# Recognizing acidic and nonpolar surfaces on a HigA antidote protein

A surface that mixes charged groups with exposed hydrocarbon poses a double problem. A binder must cover the nonpolar parts closely while compensating any charge it takes out of water. The target here, a HigA-family addiction module antidote protein from Paracoccaceae, presents such a site: an extended loop, a glutamate-rich helix, and a second helix bearing a phenylalanine and an arginine.

Target sequence: MLQTLNSPTITEALDPVHPGEVLAEEFLAPKGLSAAALARHIGVPANRVSEIVAGRRAITGDTALRLAAAFGTSAEFWMGLQMRWELAVAARRGVGEVGPL

Starting nanobody (VHH): QVKLQESGGGLVQPGESLTLSCAVSVRDGTVLEVGWYRQAPGKQREMVASILSRGSTRYLDSVKGRFTVSRDNTKNTVKLQMNSLKPEDTAIYYCNALVLRDGGAEDYWGQGTQVTVSS

Computed backbone of the complex, before any changes:
Amino acid sequence: MLQTLNSPTITEALDPVHPGEVLAEEFLAPKGLSAAALARHIGVPANRVSEIVAGRRAITGDTALRLAAAFGTSAEFWMGLQMRWELAVAARRGVGEVGPL
Amino acid sequence: QVKLQESGGGLVQPGESLTLSCAVSVRDGTVLEVGWYRQAPGKQREMVASILSRGSTRYLDSVKGRFTVSRDNTKNTVKLQMNSLKPEDTAIYYCNALVLRDGGAEDYWGQGTQVTVSS
């Protein structure tokens, strides 16, 4: 994004919690577990978990299955958090006027 | 079963304060986040503040410094302290809980409470 001295104020928004923040705050922090340690445990590159925790990377089906195994949740829990966040972000942007067929 | 009950809305003058409360009752599940949303006439519902189960809080920029979300652990309530209220804060305020269950994450909503700041 190109910014100038006179750029308008970015429209403020507070999105629902990103699944990466849930992972960090509700799963990693209680166990004292780093993103790197989790990545080693579930067999993925370290940057995958760290980027998810930072909110820069989506949880995919593969990651959801691995997190479910590690933490004893369902994979649907992780995919649901991702879906919830994505739908909220998309709704804030809007899709124009789309009526039923 | 999840139940949310809001209270504390009302009519105030600019600069005054209100405290909203959300009583949160959850059987079979874990509350991950409680959020306060608001919806003004003709606008989309927007989150203004939230608190995660471990106490981390987040705020909409326009309310930061004026609104404080907190949890009363002894009463299973989440409060929104709203100070320095402005006419643009006029809205229906809703409590939302994000609940972890085996079938995934689900949102639950309260009925809403009206906050009106006279102009």

None of these binders has been made or assayed, so structures and outcomes alike are predictions. Residues are numbered sequentially along each chain, not by an antibody convention.

At the start, the nanobody's framework lies along target Glu12 to Leu14, and its CDR2 spans target Leu14 to Pro30. CDR3 meets target Phe77 and Arg84, while CDR1 touches both helices. Each candidate is made from and compared with the parent, the best design so far.

## The acidic helix and target Arg84

L52H+S53G+R54L+R58L gives a far poorer predicted binder. In the parent, binder Leu52 rests against target Val17, Glu21 and Glu25, while binder Ser53, Arg54 and Arg58 hydrogen-bond to target Glu26, the Glu25 backbone and the Asp15 backbone, respectively. The candidate has no reliable placement on the target. Removing those polar side chains may be responsible, but the four effects cannot be separated.

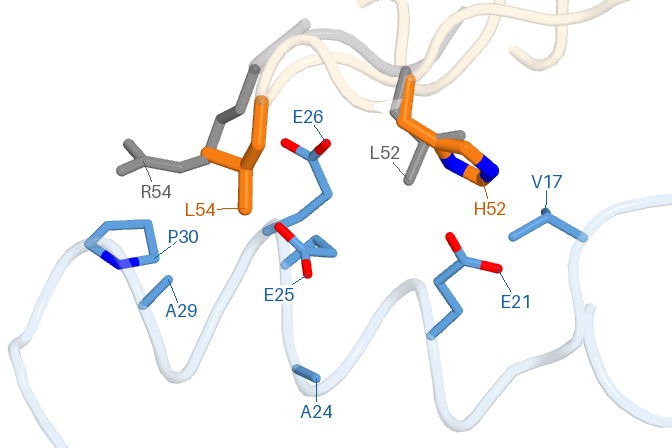
R54L and L52H are laid onto the parent's pose near target Val17, Glu25 and Glu26, with old side chains gray, new ones orange and target residues blue. Only one of the repeated predictions is pictured each time, with dashes for its possible hydrogen bonds; the text counts only contacts that most of the models share.

L98Q+D102G is predicted to be very harmful. Binder Leu98 lies against target Arg84 in the parent, whereas binder Asp102 has no lasting partner. Glutamine may suit the arginine's hydrocarbon stem less well, and glycine may loosen CDR3, but the modelled complex is too uncertain to tell.

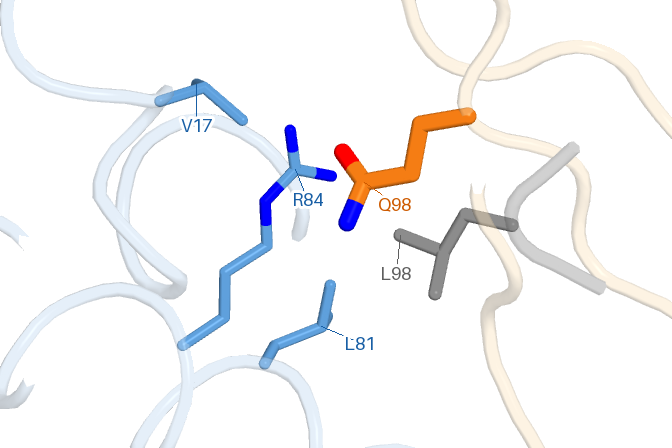
L98Q is shown with target Val17, Leu81 and Arg84.

With S53T+D107S, the nanobody is a poorer predicted binder. Its Thr53 keeps the backbone hydrogen bond to target Glu26 but lacks the one made by serine's side chain. Binder Ser107 only grazes target Arg84, where aspartate forms a salt bridge. Either polar loss could account for the decline.

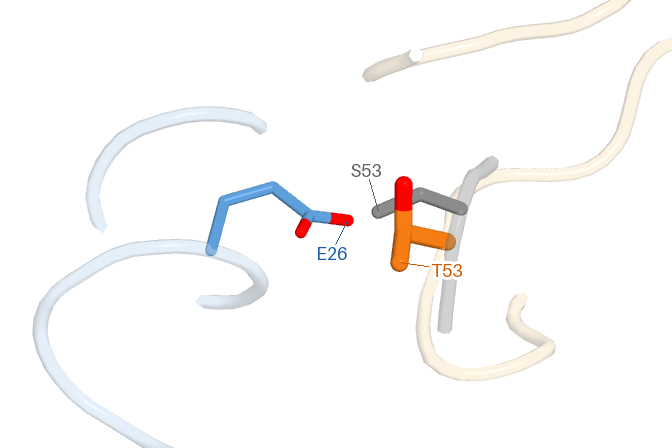
S53T is shown beside target Glu26.

## The patch around target Phe77

A105L yields a better predicted binder and becomes the parent. Alanine reaches only target Phe77, whereas leucine also covers Gly80 and Leu81. Glycine leaves a helix surface open, and the larger side chain plausibly fills that space. Nearby, binder Leu100 gains target Phe27 and binder Gly103 bonds to the target Ser74 backbone, although binder Arg54 loses its hydrogen bond to target Glu25 and its contact with Glu26.

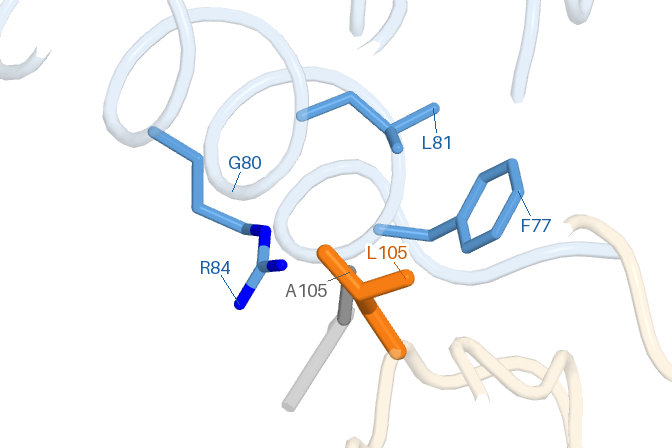
A105L is shown against target Phe77, Gly80, Leu81 and Arg84.

## The CDR2 face and the CDR3 turn

The prediction for L52R+S56Y is strongly harmful, with no dependable pose. The parent's Leu52 contacts target Val17 and Glu21, and its Ser56 hydrogen-bonds to target Glu25. Although arginine complements glutamate in charge, it may fit badly beside valine, and tyrosine may be too bulky to reproduce serine's bond.

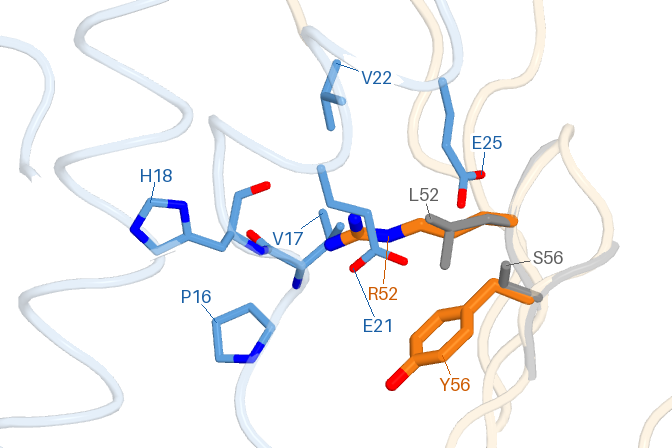
L52R and S56Y are overlaid on the parent's pose near target Val17, Glu21 and Glu25.

R58L+G103H is a much poorer predicted binder whose position is unresolved. In the parent, binder Arg58 touches target Leu14 and bonds to the Asp15 backbone, while binder Gly103 bonds through its backbone to target Ser74. Leucine has no side-chain donor to replace arginine's, a possible cause that this pair does not isolate.

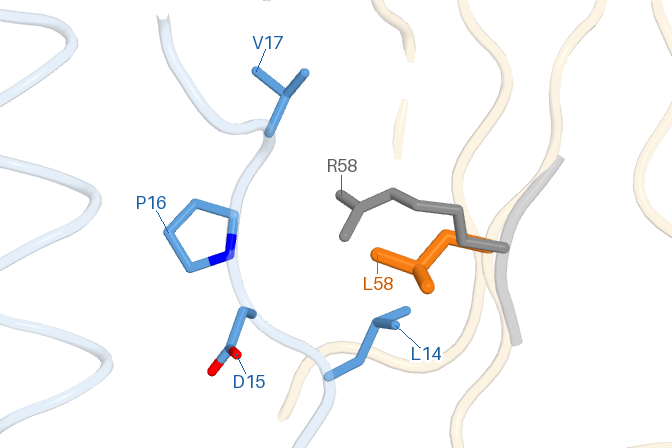
R58L is placed on the parent's pose beside target Leu14 through Val17.

Y59M is predicted to be harmless but brings no gain, so the parent stays. Either side chain only brushes target Leu14, which suggests a peripheral position. Binder Asp61 loses contact with target Glu12 at no evident cost.

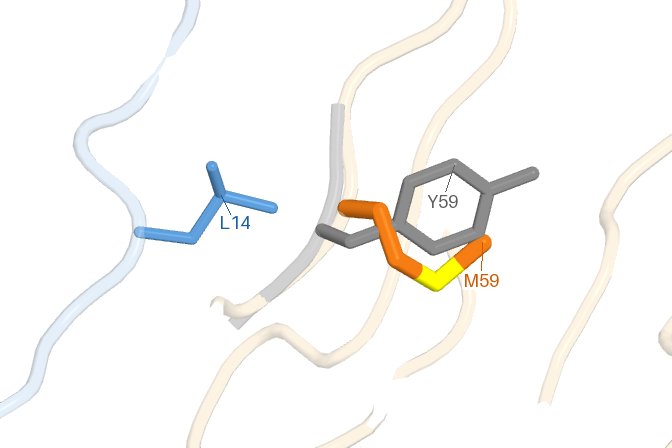
Y59M is shown near target Leu14.

S50V+N96I+L98I+G103K produces a far poorer predicted binder. The parent's Ser50 and Asn96 make little or no contact, while its Leu98 meets target Arg84 and its Gly103 bonds to target Ser74. Three new beta-branched residues could disturb local packing, or lysine could disturb the turn. Without a trustworthy pose, the cause remains open.

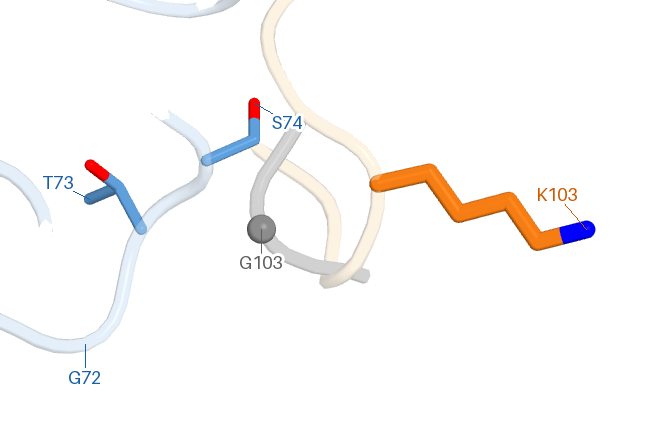
G103K is laid onto the parent's pose by target Gly72, Thr73 and Ser74.

L32G+S50D+L52M+R58N is predicted to be severely harmful and leaves no settled complex. Glycine removes the binder Leu32 side chain that spans target Val22, Glu26 and Phe77, and asparagine lacks the reach of binder Arg58 toward target Asp15. The other mutations put a charge near target Leu14 and alter the side chain covering target Val17. Any of these may contribute.

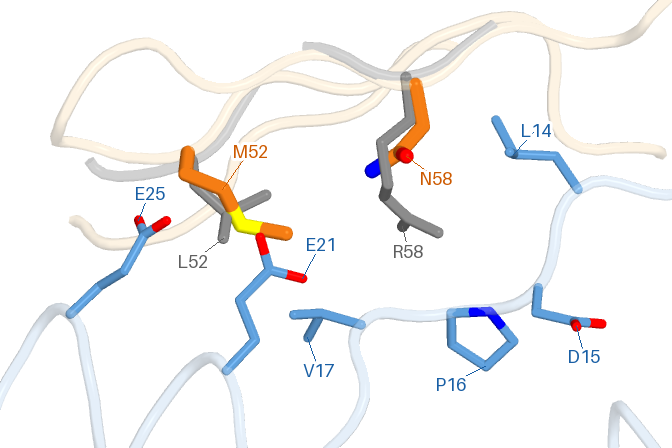
L52M and R58N are overlaid on the parent's pose near target Leu14, Asp15, Val17 and Glu21.

L100M+G103H is predicted to be helpful, and both mutations carry forward. Binder Met100 keeps target Phe77 but loses Phe27, and binder His103 gives up glycine's hydrogen bonds to target Ser74. These local changes do not explain the gain, though binder Leu52 and Arg54 acquire contacts with target Glu26. Since histidine is tolerated here, R58L becomes the likelier culprit in R58L+G103H.

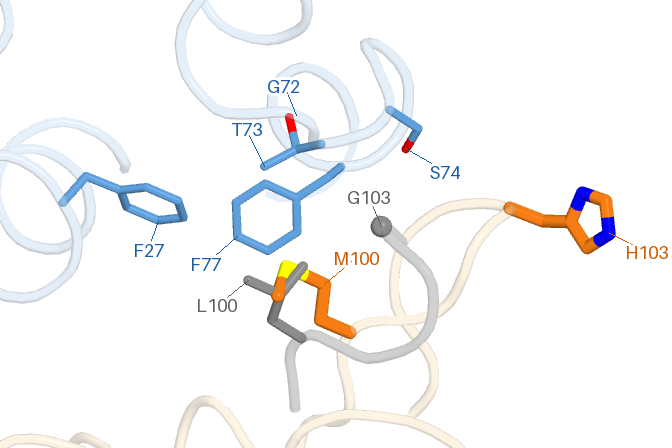
L100M and G103H are shown with target Phe27, Ser74 and Phe77.

## Across the two helices

L32A+S53R+D102T+L105E is a far poorer predicted binder and cannot be placed reliably. Binder Leu32 and Leu105 both touch target Phe77 in the parent, so shrinking one and charging the other probably spoils that nonpolar cluster. Arginine also adds bulk beside target Glu26, while the replaced binder Asp102 scarcely reaches the target.

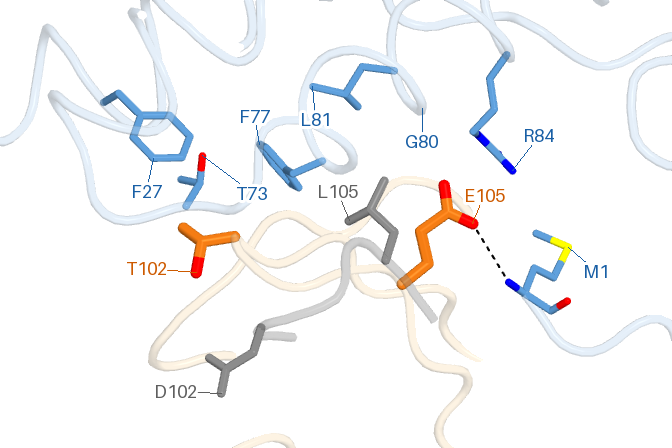
L105E and D102T are shown with target Thr73, Phe77, Gly80 and Leu81.

For S56G+Y59R, the predicted effect is very harmful, and the pose is uncertain. This parent's Ser56 hydrogen-bonds to target Glu21 and lies against Glu25, and glycine removes its hydroxyl. That loss is a reasonable suspect, but tolerance of methionine at binder position 59 need not extend to arginine.

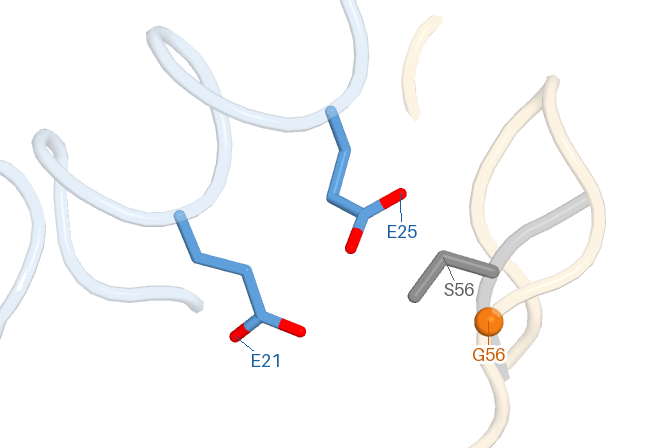
S56G is shown with target Glu21 and Glu25.

M100F+R101E+H103G+L105A makes a much poorer predicted binder. Binder Phe100 still meets target Phe77, Glu101 of the binder has no steady partner, and its Gly103 makes only glancing contacts. The clearest loss is at binder Ala105, which gives up target Phe77 and Gly80 and hardly reaches Leu81, although the other mutations may share the blame.

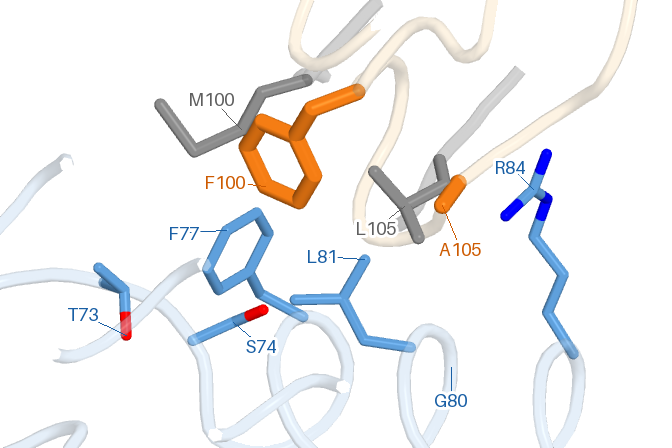
L105A and M100F are shown around target Phe77, Gly80 and Leu81.

L105S alone is predicted to be harmful. Serine surrenders leucine's packing across target Phe77, Gly80 and Leu81, and a new salt bridge from binder Glu33 to target Arg84 does not make up the difference. Together with A105L, this argues for a sizeable nonpolar side chain here.

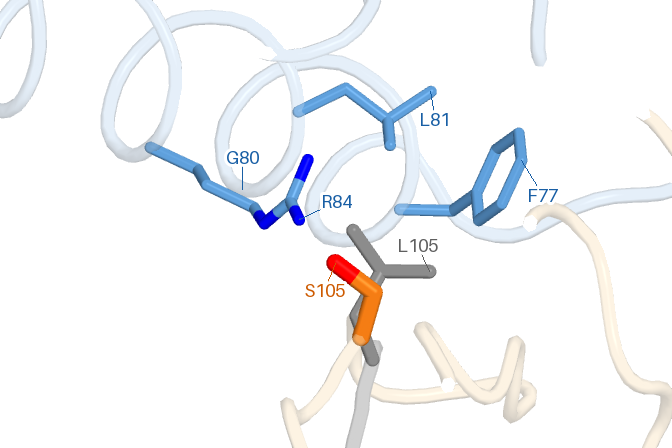
L105S is shown facing target Phe77, Gly80, Leu81 and Arg84.

R54S results in a poorer predicted binder. Arginine bonds to the target Glu25 backbone and extends over Glu26 and Pro30, whereas serine hydrogen-bonds only to target Glu26. A short polar group apparently cannot replace the longer side chain's coverage of this helix.

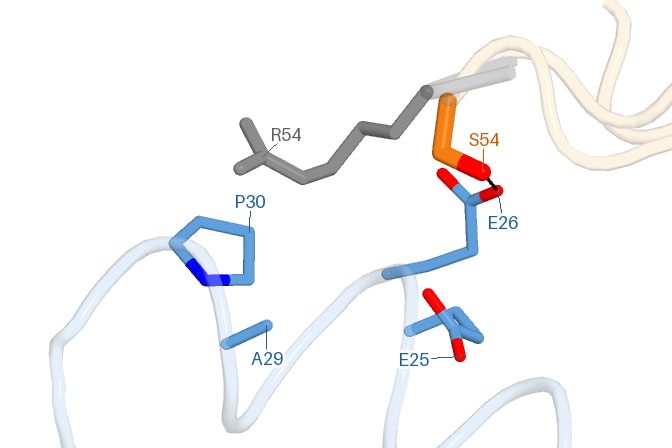
R54S is shown alongside target Glu25, Glu26, Ala29 and Pro30.

L32Y+R101K is predicted to be highly harmful, with no credible pose. R101K conserves charge at a binder position that only skims target Ser74. Suspicion therefore falls on binder Tyr32, whose ring may not fit where leucine sits among target Val22, Glu26 and Phe77.

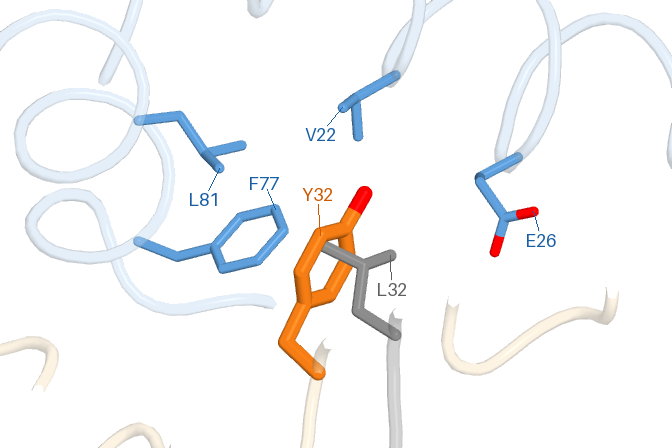
L32Y is shown among target Val22, Glu26, Phe77 and Leu81.

## The rim at target Ser74

D28F+V31T+H103G+G104N is a better predicted binder and replaces the parent. Binder Gly103 regains its backbone hydrogen bonds to target Ser74, and binder Asn104 bonds to the same serine, which its glycine predecessor only grazes. Binder positions 28 and 31 have no steady contact before or after. Elsewhere, binder Glu33 gains bonds to target Val17 and Arg84 and binder Met47 reaches target Pro16, while CDR2 loses some contacts with target Glu26. A better-anchored CDR3 turn is plausible, but no mutation can be credited alone.

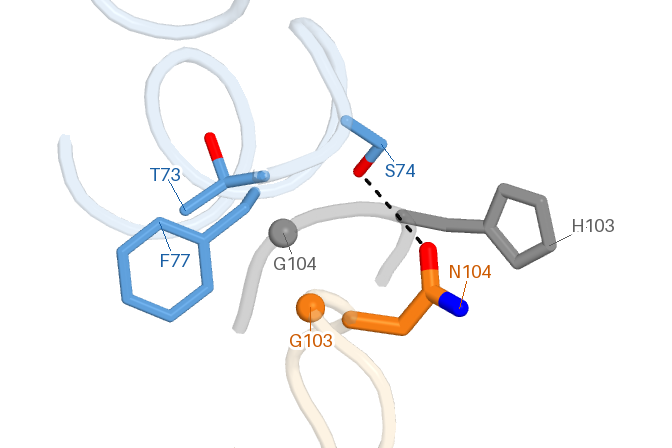
H103G and G104N are shown near target Thr73, Ser74 and Phe77, with the old binder laid onto the new pose.

## The whole interface

The best design overall carries D28F+V31T+L100M+G104N+A105L and is a far better predicted binder than the starting nanobody, with a confidently modelled interface.

Final sequence: QVKLQESGGGLVQPGESLTLSCAVSVRFGTTLEVGWYRQAPGKQREMVASILSRGSTRYLDSVKGRFTVSRDNTKNTVKLQMNSLKPEDTAIYYCNALVMRDGNLEDYWGQGTQVTVSS

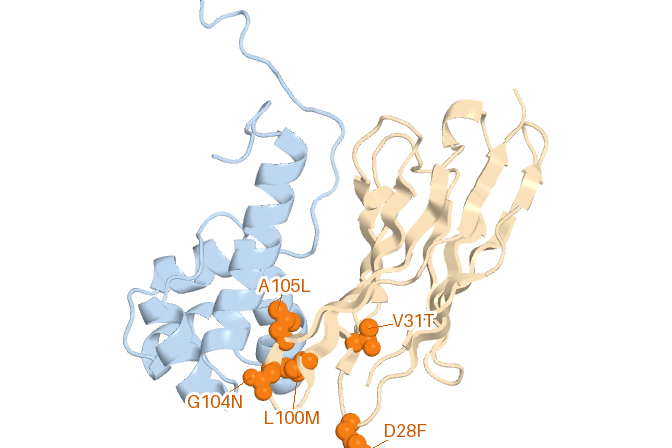
The final complex has the target in pale blue and the binder in pale orange, with side chains that differ from the start as orange spheres.

The predictions favor nonpolar cover around target Phe77, supplied by binder Leu32, Met100 and Leu105. Single mutations support leucine at 105 over alanine or serine, and arginine over serine at binder position 54, along the acidic helix.

The remaining preferences rest on combined mutations or modelled contacts. They favor binder Leu52 over target Val17, small hydroxyl groups at binder positions 53 and 56, and binder Arg58 reaching target Asp15 and Glu21. Target Arg84 is matched by the binder's acidic Glu33 and Asp107 and its nonpolar Leu98. Binder Gly103 and Asn104 offer hydrogen bonds to target Ser74, while framework Met47, Leu60 and Ser62 hold the target's extended loop.

On the same evidence, the predictions disfavor shrinking or enlarging binder Leu32, placing a charge at binder position 105, and stripping CDR2 of its hydrogen-bond donors.